Client: What chemical problem does this site on the DUF4258 domain-containing protein from Bacilli pose?

Target: MIITKHAIQRFKERITSESPEVIRIFIEADVKSSTILYRLNNIEKRICNGVIYVLDCTNETTPKVITLYLAH

Starting minibinder: NPPPTPEIRERTRRRLERFLGGAIARQRAKIAELRRSGKDPRRYVILRRRLANFERVARERLAAVGELDTEAELEALFQ

Co-folded model of the target and the binder:
Amino acid sequence: MIITKHAIQRFKERITSESPEVIRIFIEADVKSSTILYRLNNIEKRICNGVIYVLDCTNETTPKVITLYLAH
Amino acid sequence: NPPPTPEIRERTRRRLERFLGGAIARQRAKIAELRRSGKDPRRYVILRRRLANFERVARERLAAVGELDTEAELEALFQ
């Protein structure tokens, strides 16, 4: 799984501030525990603990977390 | 390559405990501040739940130090 610099920055802004290394672990743990909301083309949205993760699944073996936001 | 030695595993466990434990301690402090202020109850709940999930993941990663067979797998515990 690839986690973009943009996703790390959004995590800092929207969730909590931590080092990039720790944030990667937070995001991996959340995505691993998440459930699929829906998928449109290569974009998959998943939810865990009130956070929505947006994944680019163009490469199914190495999905890319591109952004995230709080669920309403 | 031969499996990691007990010395390498113990050093890895201590390093991982410091790394994950430091993150847990910082997050607990942030959650406590949110609780005291009362300004953002939804974010407080989200952070509390995510910390509980992270604490579970931390326990799993620490337990894996004794079970993984390569130094590369051990280093992956920090990612």

Consultant: The binder has to cover a greasy patch, including target Ile15, Val22, Ile25 and Phe26, while accommodating the acidic Glu18 and Asp30 beside it. All structures and binding changes here are computed, not measured in a lab.

Client: In the first trial, how would R50F/R61K fare against the start?

Consultant: Better, by prediction, so it becomes the incumbent, the design later trials build on. Binder Phe50 keeps arginine's contacts with target Phe11, Ile15, Phe26 and Asp30 and adds Val51, while binder Asn53 gains a hydrogen bond to Asp30. These gains may outweigh binder position 61's lost salt bridge to target Glu28.

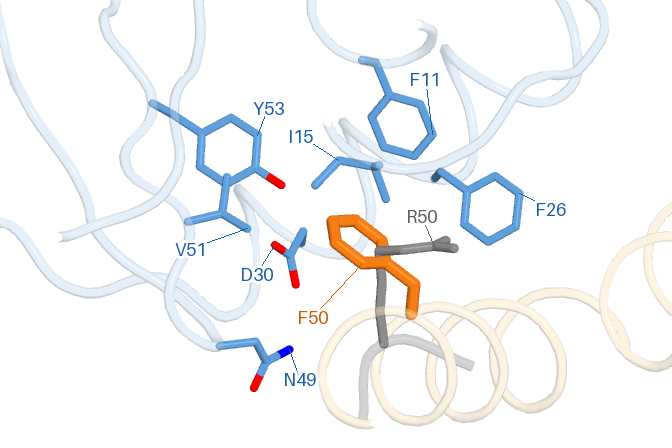
R50F (old side chain gray, new orange) among target Phe11, Ile15, Phe26, Asp30 and Val51 (blue). In every panel, a dashed line is a polar contact in that particular model; the text goes by what most predictions agree on, which may be fewer bonds.

Client: In which direction does V45R/R49N push binding?

Consultant: Downward, in the prediction. Binder position 45 makes no lasting contact either way, and 49 still touches target Asn49, so the contacts don't explain it.

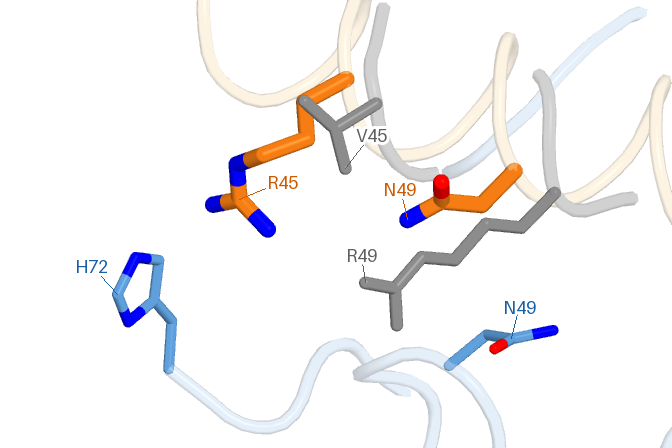
V45R/R49N with target Asn49 and His72.

Client: Would Q27N/R48K make the complex more or less stable?

Consultant: More stable, as modelled, and both replacements carry forward. The shorter binder Asn27 keeps the hydrogen bonds to target Thr16 and Glu18 but loses packing against Thr16 and Phe26. Binder position 48 stays off the interface, leaving the cause unclear.

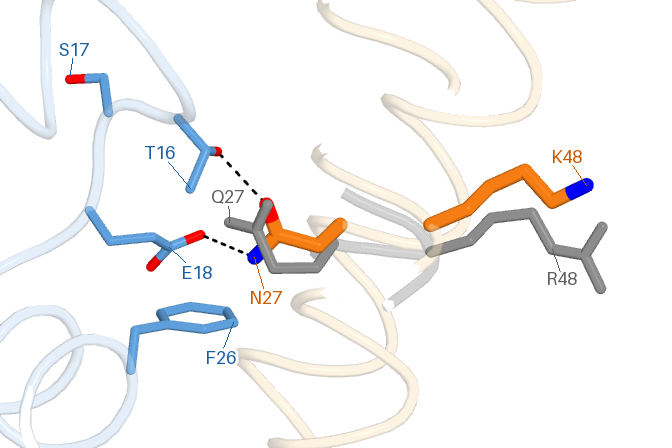
Q27N/R48K with target Thr16, Glu18 and Phe26.

Client: Tighter or looser after R26K/N53D?

Consultant: Predicted to be far looser. Binder Asn53 hydrogen-bonds to target Asp30; aspartate bonds to target Asn49 instead and probably repels Asp30. Binder Lys26 reaches target Ser17's backbone but loses arginine's salt bridge to Glu18, so either replacement could hurt.

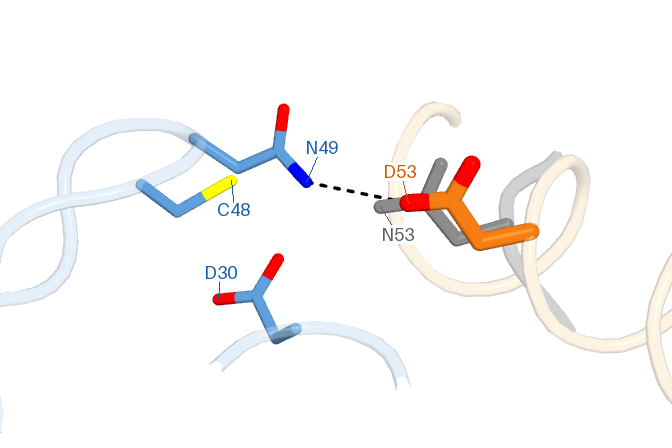
N53D with target Asp30, Cys48 and Asn49.

Client: How does R49L/V57I compare with the incumbent?

Consultant: It is expected to fare worse. Binder Leu49 still meets target Asn49, and binder Ile57 rests on target Ala29, which valine only grazes. Neither contact accounts for the decline.

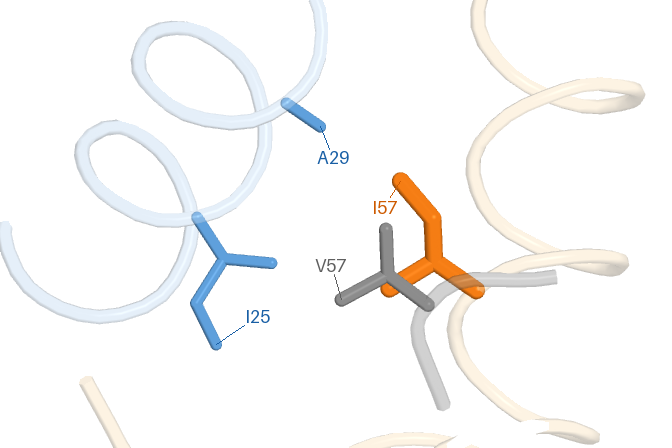
V57I with target Ile25 and Ala29.

Client: Stronger or weaker for R43A/R49N?

Consultant: Neither; predicted binding is about equal, and the incumbent stays. Binder Ala43 loses arginine's hydrogen bond to target Glu13's backbone, while binder Leu51 settles against target Phe26, perhaps compensating.

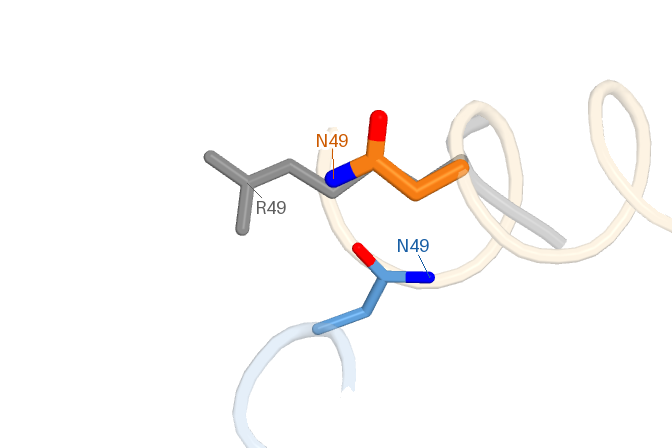
R49N with target Asn49.

Client: Were the binder to carry K61W/L77I, how would it fare?

Consultant: Far worse, by prediction. Binder Trp61 touches target Ile25 as lysine does, and binder Ile77 loses leucine's faint contact with it. The bulky ring finds no new partner, but that hardly explains so large a drop.

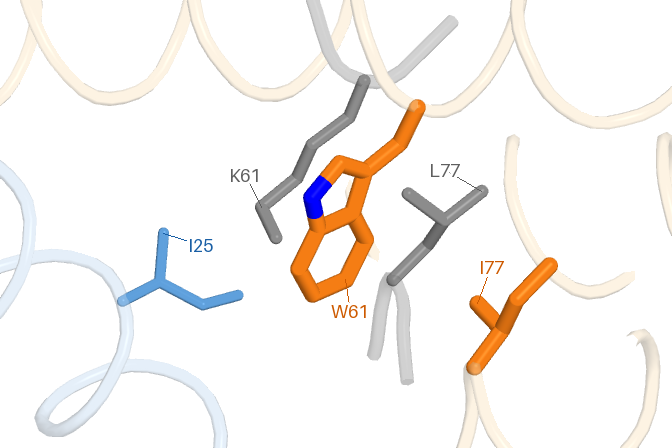
K61W/L77I with target Ile25.

Client: Which way does N27K/I46H move binding?

Consultant: Sharply downward in the prediction, with no reliable placement for the new side chains. In the incumbent, Asn27 hydrogen-bonds to target Thr16 and Glu18, and binder Ile46 lies against target Ile15 and Leu70. Polar histidine may suit those greasy neighbors poorly, but that is conjecture.

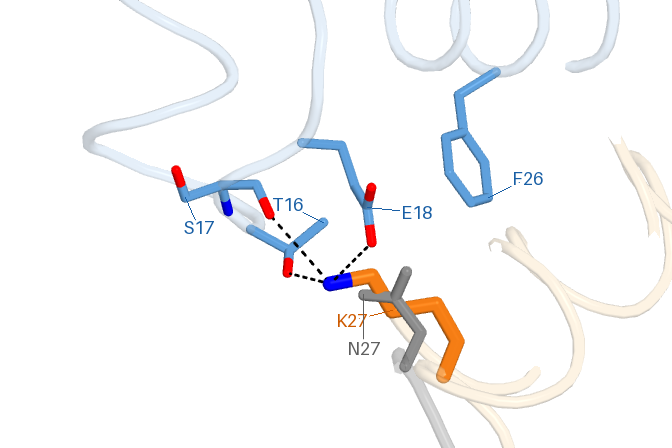
N27K with target Thr16, Glu18 and Phe26.

Client: With F54S/V57I, is the complex more or less stable?

Consultant: Much less stable, as computed. Binder Phe54 spans target Val22, Ile25 and Phe26, whereas serine reaches only Phe26. Binder Ile57 meets target Phe26 and Ala29, but apparently cannot replace the ring's hydrophobic cover. Binder Phe50 also loses target Asp30 and Val51.

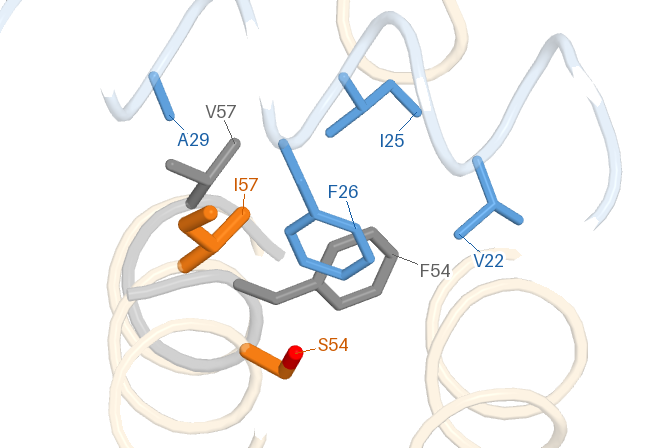
F54S/V57I with target Val22, Ile25, Phe26 and Ala29.

Client: Does R49Y/L51S tighten or loosen binding?

Consultant: It loosens predicted binding greatly. Binder Tyr49 keeps the contact with target Asn49, but Ser51 gives up leucine's light touch on target Phe26. Binder Asn27 also loses its hydrogen bonds to target Thr16 and Glu18, suggesting that the disturbance spreads.

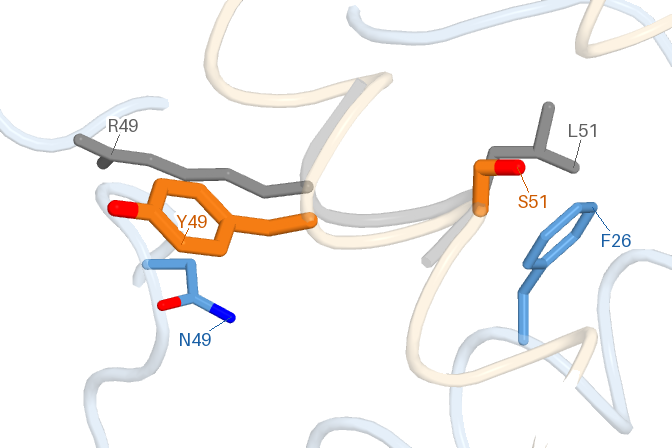
R49Y/L51S with target Phe26 and Asn49.

Client: Briefly, how does the N27Y/V57F trial go?

Consultant: Far worse, as modelled. Binder Tyr27 keeps a hydrogen bond to target Glu18 but not Thr16, and binder Phe57 reaches target Val22 and Ile25. The binder shifts, and its Phe19 leaves target Glu21, Val22 and Ile25. The new rings may be too bulky for the previous arrangement.

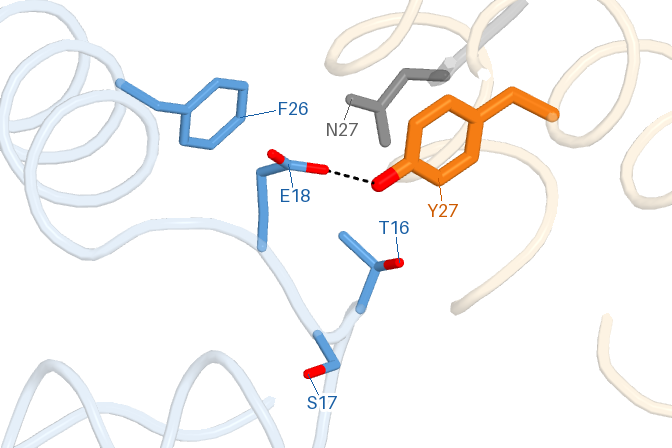
N27Y with target Thr16, Glu18 and Phe26.

Client: Pick a word for K30R/F50S: stronger or weaker?

Consultant: Stronger, by a large predicted margin, making this the incumbent. Binder Ser50 sheds the ring's contacts with target Phe11, Ile15 and Val51, keeps Phe26 and hydrogen-bonds to Asp30; a small hydroxyl may suit that carboxylate better. Binder Ile46 now reaches target Val51. Binder Arg30 retains lysine's hydrogen bond to target Thr16, adding one to Ser17's backbone and a salt bridge to Glu18. Either replacement could contribute.

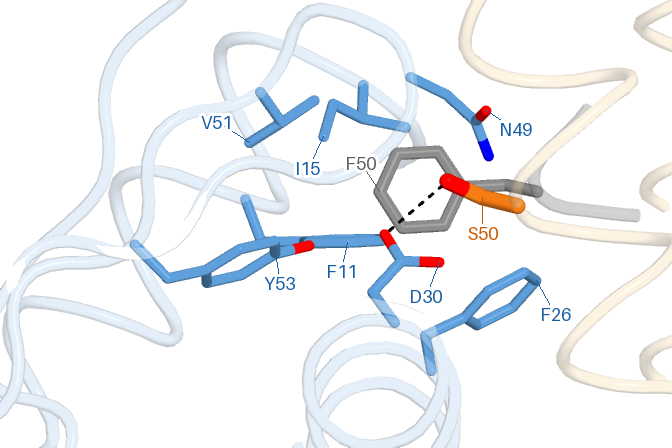
F50S with target Phe11, Ile15, Phe26, Asp30 and Val51.

Client: How would F19L/L51I fare against that design?

Consultant: On par, by prediction, so neither is kept. Binder Leu19 holds target Glu21 and Val22 but loses Ile25, while binder Ile51 still touches target Phe26. Other residues may compensate: binder Leu20 picks up Ile25, and binder Arg15 and Lys61 form salt bridges to target Glu21 and Glu28, respectively.

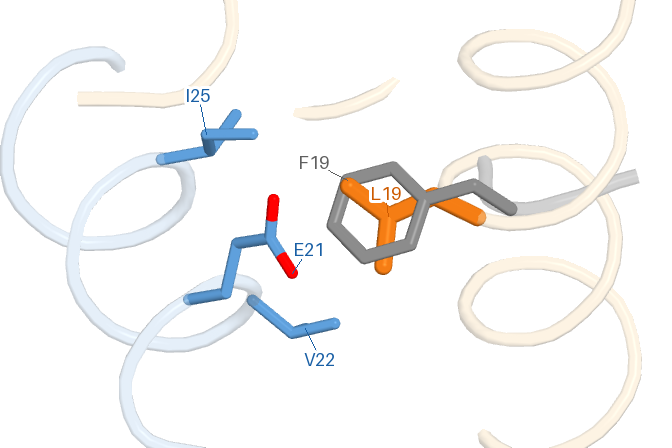
F19L with target Glu21, Val22 and Ile25.

Client: Where does R43V/L51F push binding?

Consultant: Downward, as computed. Binder Val43 cannot hydrogen-bond to target Glu13's backbone, and binder Phe51 meets target Phe26 just as leucine does. The earlier alanine variant tolerates losing that bond, so the cause may lie elsewhere, perhaps in binder Asn53's lost hydrogen bond to target Ser33.

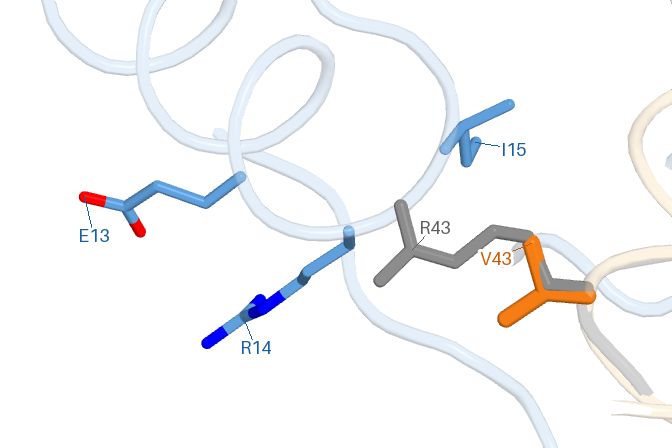
R43V with target Glu13, Arg14 and Ile15.

Client: Would N27Q/R30K leave the complex more or less stable?

Consultant: About equally stable in the prediction, so the incumbent stands. Binder Gln27 matches asparagine's contacts, while Lys30 only brushes target Thr16 and Ser17. Losing arginine's bonds at so little cost hints that binder Ser50 matters more to the earlier gain, though no trial isolates it.

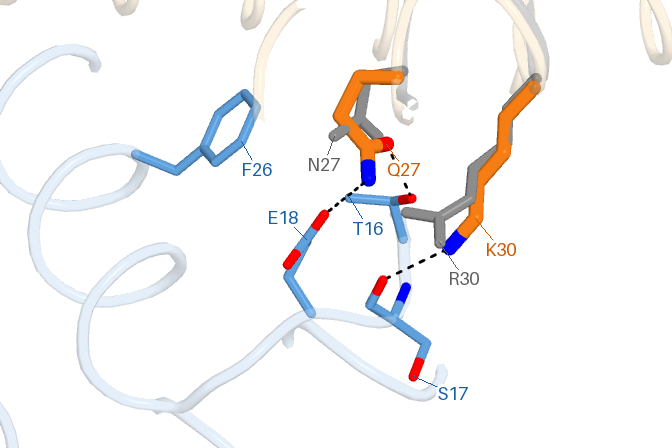
N27Q/R30K with target Thr16, Ser17, Glu18 and Phe26.

Client: Tighter or looser with A23M/R43E?

Consultant: Much looser, by prediction. Binder Ala23 touches only target Val22; methionine extends to Glu18 and Phe26, possibly crowding binder Arg30, which loses its bonds to target Ser17 and Glu18. Binder Glu43 also forfeits the backbone bond to target Glu13, whose negative charge may repel it.

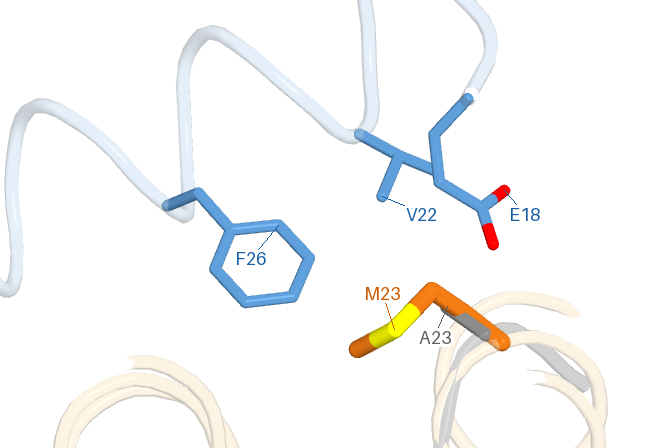
A23M with target Glu18, Val22 and Phe26.

Client: Which design is best overall?

Consultant: The one carrying Q27N/K30R/R48K/R50S/R61K relative to the start. It is predicted to bind far better, with a confidently modelled interface.

Its sequence: NPPPTPEIRERTRRRLERFLGGAIARNRARIAELRRSGKDPRRYVILKRSLANFERVAREKLAAVGELDTEAELEALFQ

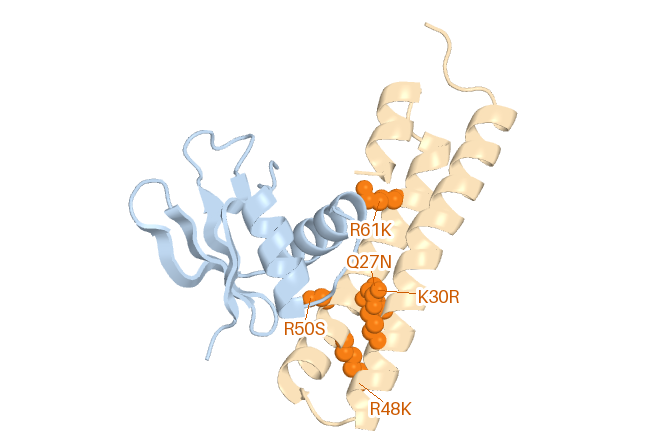
The final complex, with the target pale blue, the binder pale orange and side chains that differ from the start as orange spheres.

Client: What does this target want from a binder?

Consultant: The predictions favor hydrophobic cover edged with hydrogen-bond donors. Binder Phe54 supplies a large ring over target Val22, Ile25 and Phe26, supported by phenylalanine or leucine at binder position 19. Aliphatic binder Ile46 covers target Ile15, Val51 and Leu70.

Beside target Asp30, they favor neutral donors, binder Ser50 and Asn53. Around target Thr16 and Glu18, they favor an amide at binder position 27, with arginines at 26 and 30, though the latter seems dispensable.

Since replacements come in pairs, the warnings are inferences: avoid negative charge at binder positions 43 and 53, shrinking 51 or 54 to serine, and much extra bulk at 23, 27, 57 or 61.